Side-chain replacements in a minibinder against a Solanum NB-ARC domain-containing protein

The binder covered a surface of strands and connecting loops near the start of the target sequence, where aliphatic and aromatic side chains lay among polar ones. The target was an NB-ARC domain-containing protein from Solanum, possibly a single domain of it, and the binder had 69 residues.

Target sequence: MENHVAFQNLKSLKLSWLVFSKWNMEDHVIFQDLKYLELEYLKFSEWKVDAEKSFPVLEKLLIHGCLKLMEIPDSFGDIASLQLIKVWYSPQLKESMFKIKEYVEEMTGEDKLDVQFYDRGS

Starting binder: MKNWTTEEKVQRLMELIGELASEQGDGYVVVPPGNIMAEIAKRAKNEKKKRIIQEMSEILKELEEEAEQ

The predicted pose of the binder on its target:
Amino acid sequence: MENHVAFQNLKSLKLSWLVFSKWNMEDHVIFQDLKYLELEYLKFSEWKVDAEKSFPVLEKLLIHGCLKLMEIPDSFGDIASLQLIKVWYSPQLKESMFKIKEYVEEMTGEDKLDVQFYDRGS
Amino acid sequence: MKNWTTEEKVQRLMELIGELASEQGDGYVVVPPGNIMAEIAKRAKNEKKKRIIQEMSEILKELEEEAEQ
């Protein structure tokens, strides 16, 4: 059974202070028009997603204070439209976001993905 | 009481986000904690939108209760 959900009118989504521990999108959740995704102070530690399928037109991913998420799924590097990954107050994600930038550069031959990392000054 | 897993509750929440986006028309949705979502529902004037927000608040509160375990 194809249990997919397509969100045709959603262009910008911000999730704040949510406490669920696992976010599984492998049930074919598709944000067809979503260009901006902001995750703020979420508690999830596991993000199961094929990001190119779930966020086909995503341009910006912003992650603020998501301290239990240990990596950004590598599949975000397969999203052709992705222009920006911006992370602050999530020091554990620094290596993951730069790994994705390097992957995009290797696969496309272009430095088209901007990554911005901020950890409030030590 | 529903026998939904946490994963099924999160999936339902995502469905409701899509329904809310359709009702708002501007394509911008913010999902706050369940108690804040419940207050937003009380102030909503559109009955269909109100019911969507109410169901979202209930799911958020259930997820919050699970996290306390």

All structures and binding effects were model predictions, and experiments might show something different. Each mutant was made from, and compared with, the best binder up to that point, called the parent.

The first mutant was M14->S + A67->G. Binder M14, in helix 1, lay against target F7 and W23, and A67, in helix 3, against target V19. With these replacements, affinity was predicted to decrease. S14 met target V5 instead, G67 only grazed target V19, and contacts with target L13 and F20 disappeared. Lost nonpolar surface was a likely cause, although glycine may also have loosened the helix.

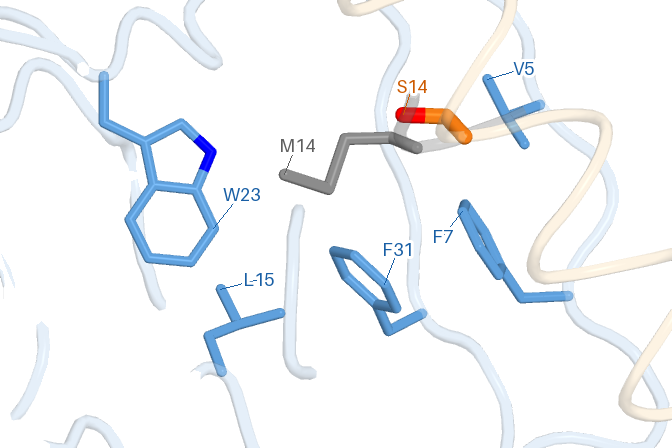
Binder M14->S near target F7, W23 and V5, with the old side chain gray, the new one orange and target residues blue. The close-ups each come from a single predicted structure, whose polar contacts are dashed; the description keeps to bonds found in a majority of the models.

In V31->D + E64->Y, the original strand valine had formed backbone hydrogen bonds with target K14 and S16 and touched target L15 and L18, while E64 in helix 3 rested on target V19. This mutant was predicted to bind far worse than the parent. It could not be placed reliably on the target. Burying a carboxylate among leucines was a plausible cause, but the tyrosine could have contributed.

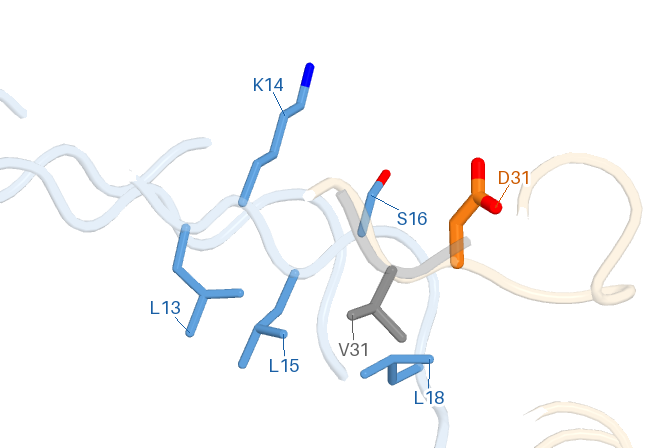
Binder V31->D with target K14, L15, S16 and L18.

E7->Y + L60->Y changed a helix 1 residue touching target N24 and a helix 3 residue touching target L18. Given this pair, the model expected diminished binding. Both tyrosines kept those partners, and Y7 added a hydrogen bond to target D27, so the contacts did not explain the decline.

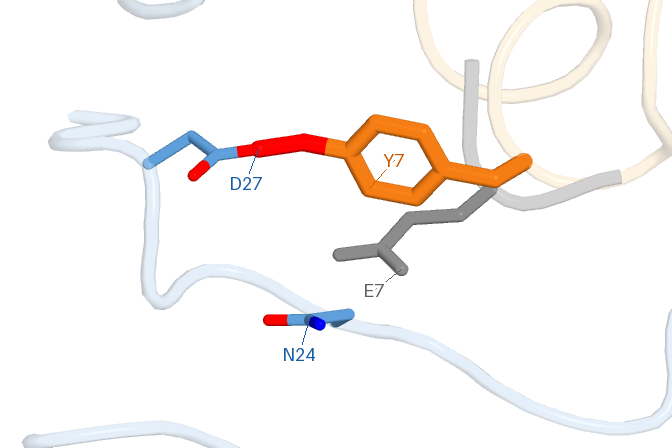
Binder E7->Y with target N24 and D27.

I17->A + G27->E involved a helix 1 isoleucine set against target L10 and L13, and a loop glycine whose backbone bonded to that of target K11 and S12. Computed affinity was neither appreciably raised nor lowered, and the parent was kept. A17 scarcely reached the leucines, while binder M14 gained target L15. E27 retained the backbone bonds and formed a salt bridge with target K11. Gains and losses may have cancelled.

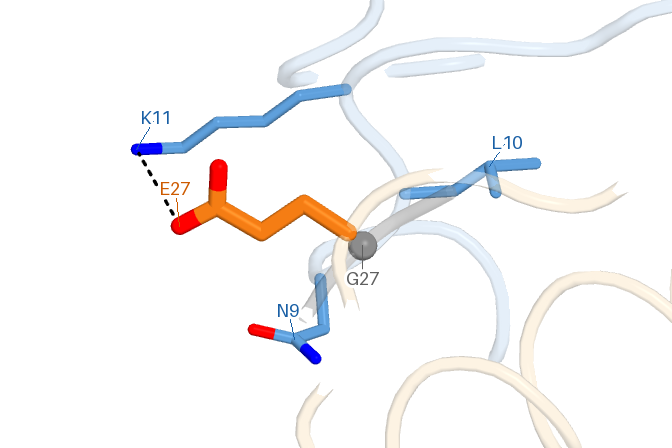
Binder G27->E with target N9, L10 and K11.

I17->K replaced the same isoleucine beside target L10 and L13. With lysine there, predicted affinity fell sharply. No dependable binding arrangement emerged, probably because this nonpolar patch offered nothing to compensate a charge removed from water.

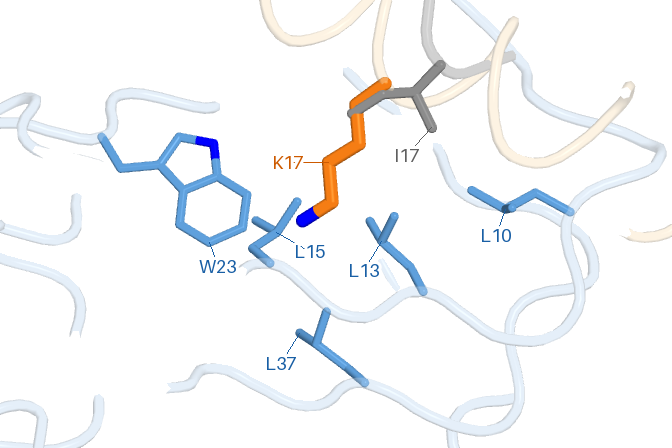
Binder I17->K, laid onto the parent's pose, with target L10, L13 and L15.

S22->A removed a hydroxyl from a helix 1 residue that only brushed target N9. Mutant and parent were predicted to bind about equally well, and the serine stayed. A22 had no lasting target contact, suggesting that the hydroxyl had contributed little.

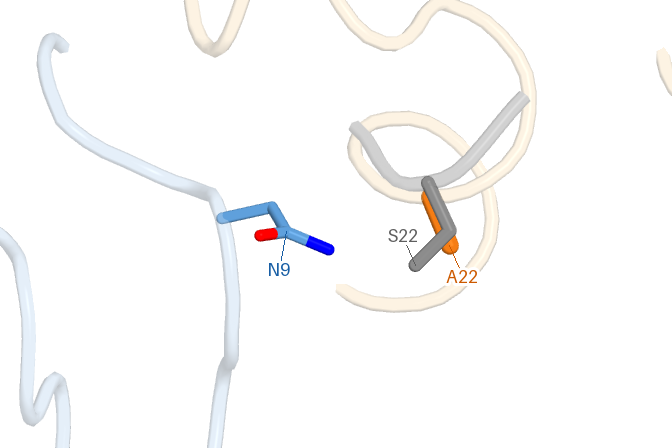
Binder S22->A with target N9.

E7->D + P33->S shortened the glutamate beside target N24 and replaced a loop proline lying against target W17. The model expected weaker binding from this combination. Neither new residue held a steady contact with the target. Proline rings sit well against aromatic faces, so losing that pairing may have mattered, as may the shorter reach of aspartate.

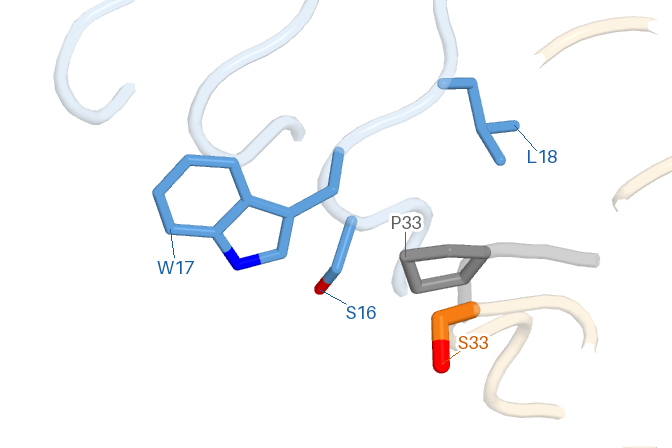
Binder P33->S with target S16, W17 and L18.

S22->Q lengthened the side chain at the fringe of target N9. Relative to the parent, predicted affinity was raised, and this mutant became the new parent. Q22 made only glancing contact with target Q8 and N9. A longer amide might suit that polar loop, but the contacts gave no clear explanation.

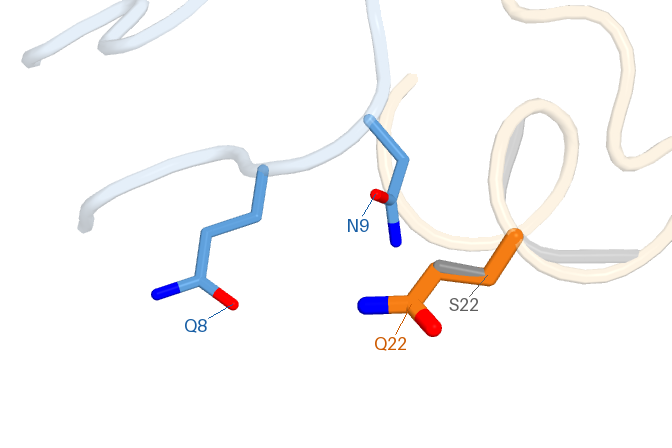
Binder S22->Q with target Q8 and N9.

V30->T + P33->S altered the strand valine against target K14 and the proline against target W17. With both replaced, affinity was expected to drop. T30 still met target K14, but S33 left the tryptophan and merely skimmed target S16, and binder L60 lost target L18. Both mutants carrying S33 had now declined, which implicated the loss of proline without isolating it.

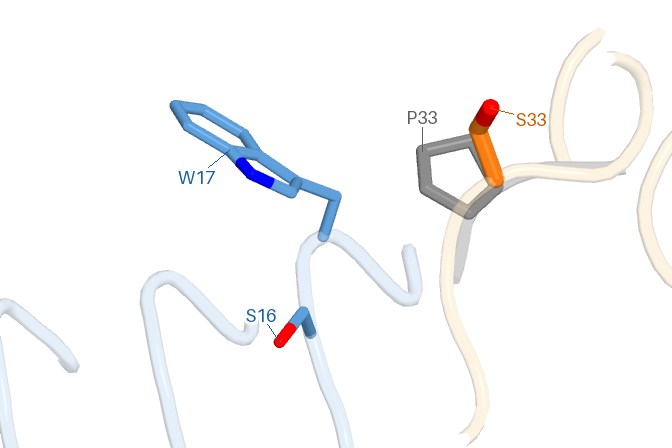
Binder P33->S with target S16 and W17.

I17->V trimmed the isoleucine, which in this parent contacted target L13. The mutant bound about as well as the parent in the model and was not carried forward. V17 reached target L10 and L13, and binder M14 gained target L15. A slightly smaller branched hydrocarbon apparently served the same purpose.

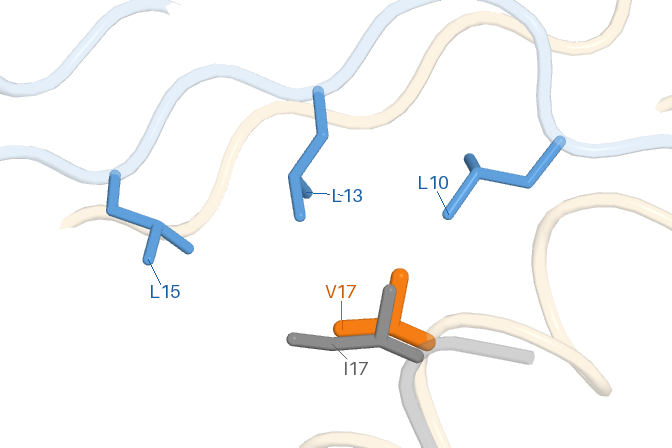
Binder I17->V with target L10, L13 and L15.

A21->S added a hydroxyl to the helix 1 residue resting on target L10. Given this replacement, the model expected improved binding, and the mutant became the parent. S21 kept the leucine contact and gained a backbone-mediated hydrogen bond with target N9, as did binder Q24. Binder M14 also reached target V29, and binder I17 reached target F31. Serine was probably small enough to fit while engaging the polar loop.

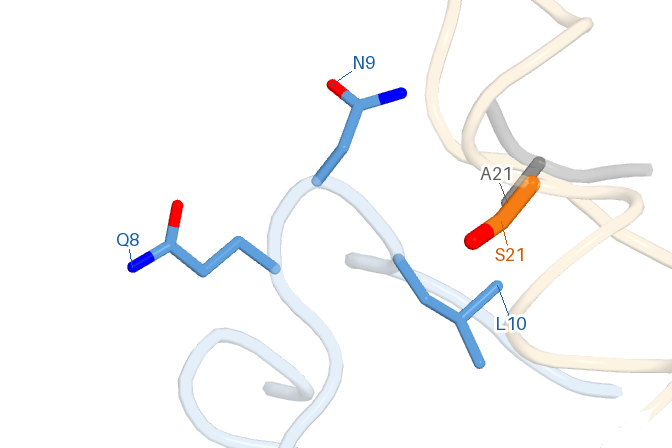
Binder A21->S with target Q8, N9 and L10.

V29->R changed a binder strand residue that nestled against target L10 and L13 and paired its backbone with target S12 and K14. Computed affinity was greatly lowered. R29 kept the backbone bonds and target L10 but lost target L13, while binder E19 picked up target F7. Strand pairing seemed unable to make up for a long, charged side chain at a hydrophobic site.

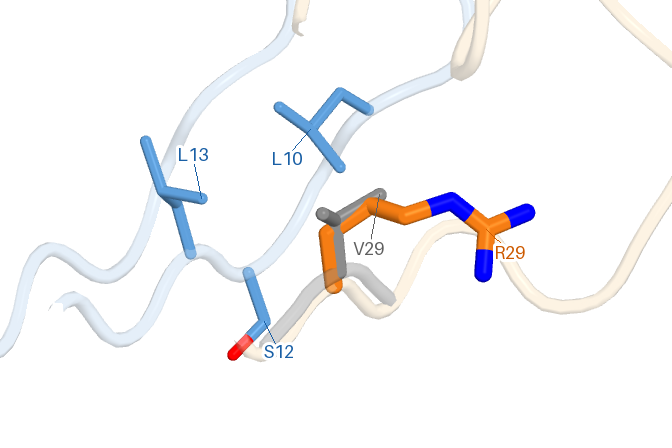
Binder V29->R with target L10, S12 and L13.

V10->M + P33->N replaced a helix 1 valine touching target F20 and W23, along with the proline on target W17. With this pair, affinity was predicted to decrease steeply. M10 retained only target F20, and N33 hardly reached target S16. Binder M14 shifted from target W23 and V29 to target F7, and binder I17 lost target F31. Disturbed packing around both tryptophans was a likely cause, though the replacements could not be judged separately.

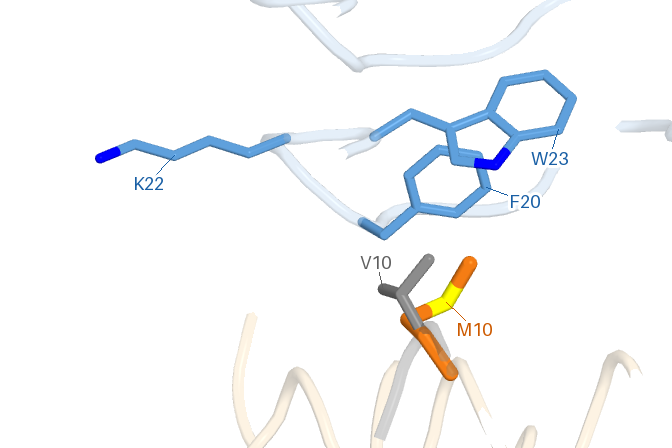
Binder V10->M with target F20, K22 and W23.

M14->Y + V29->W introduced aromatic rings where the binder's methionine had met target W23 and V29 and its valine had met target L10 and L13. Next to the parent, the mutant was predicted to bind much worse. Its position on the target was uncertain. One or both rings may have been too bulky for the closely fitted interface.

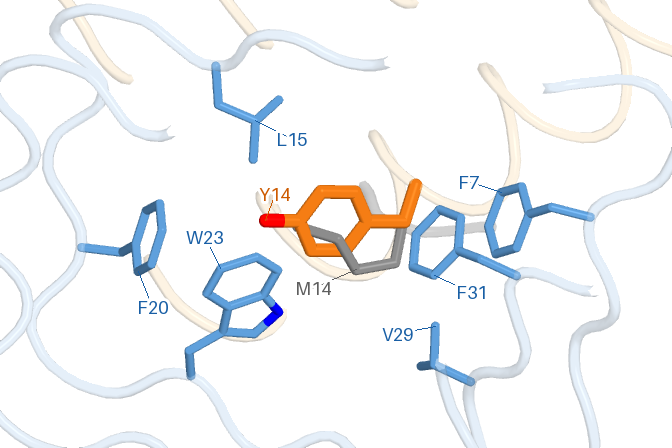
Binder M14->Y with target F7, W23, V29 and F31.

G27->D + Y28->S changed the loop glycine bonded to the backbone of target K11 and S12, and the adjacent strand tyrosine lying on target S12. The model expected stronger binding, and the mutant became the parent. D27 kept the backbone bonds and leaned against target K11, whereas S28 only brushed target L10 and S12. Binder E19 gained target F7, and binder Q24 lost its bond to target N9. An acid near the lysine may have helped, but no salt bridge appeared, and the earlier E27 mutant had brought no net gain. Either replacement could have been responsible.

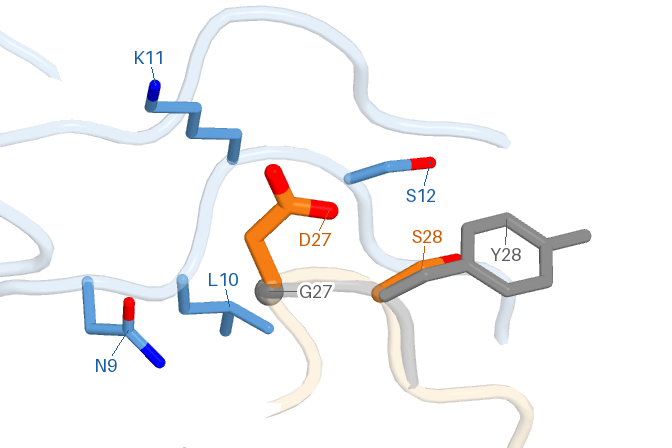
Binder G27->D + Y28->S with target N9, L10, K11 and S12.

Q11->A + E64->A truncated a helix 1 glutamine, which touched target H28 and shared a backbone-mediated hydrogen bond with it, and the glutamate on target V19. Relative to the parent, predicted affinity was much lower. The Q11 interactions were gone, and A11 and A64 only grazed target V29 and V19, respectively. Alanine was probably too short to bridge the gap at one or both sites.

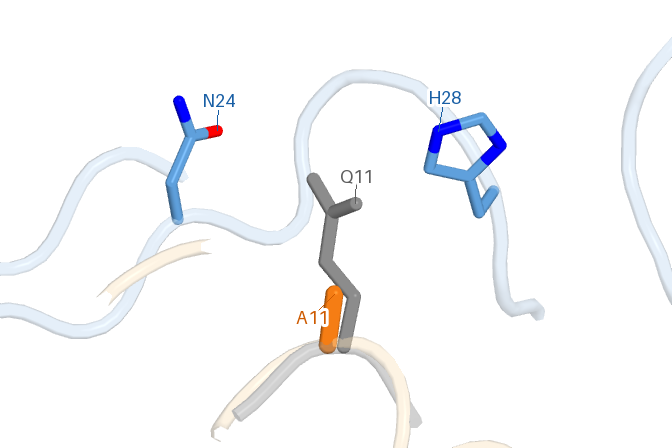
Binder Q11->A with target N24 and H28.

The best design overall carried A21->S + S22->Q + G27->D + Y28->S. It was predicted to bind far better than the starting binder, and its interface was modelled with confidence.

Final binder: MKNWTTEEKVQRLMELIGELSQEQGDDSVVVPPGNIMAEIAKRAKNEKKKRIIQEMSEILKELEEEAEQ

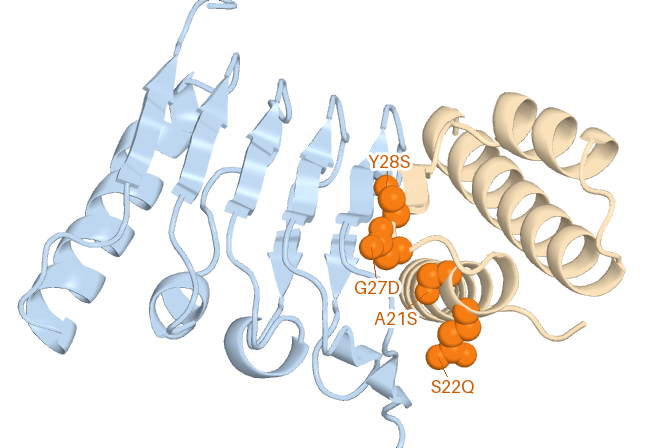
The final complex, with the target pale blue, the binder pale orange and side chains that differ from the start shown as orange spheres.

Taken together, the predictions favored a binder that paired the backbone of residues 27, 29 and 31 with target K11, S12, K14 and S16, and covered the neighboring hydrophobic surface with modestly sized nonpolar side chains. These were valine at binder positions 10, 29 and 31, methionine at 14, and isoleucine or valine at 17. Proline at binder position 33 covered target W17, while helix 3 lay over target L18, V19 and F20. At the rim, the predictions favored serine at binder position 21 and glutamine at 22, near target N9, the only gains traced to single replacements. They also favored binder D27 with S28, and retaining the long side chains of Q11 and E64.

The clearest thing to avoid was positive charge at binder positions 17 and 29, facing the target's leucines. On the less direct evidence of paired replacements, the predictions also disfavored an acid at binder position 31, large rings at 14 and 29, a small polar residue at 14, and loss of the proline at 33.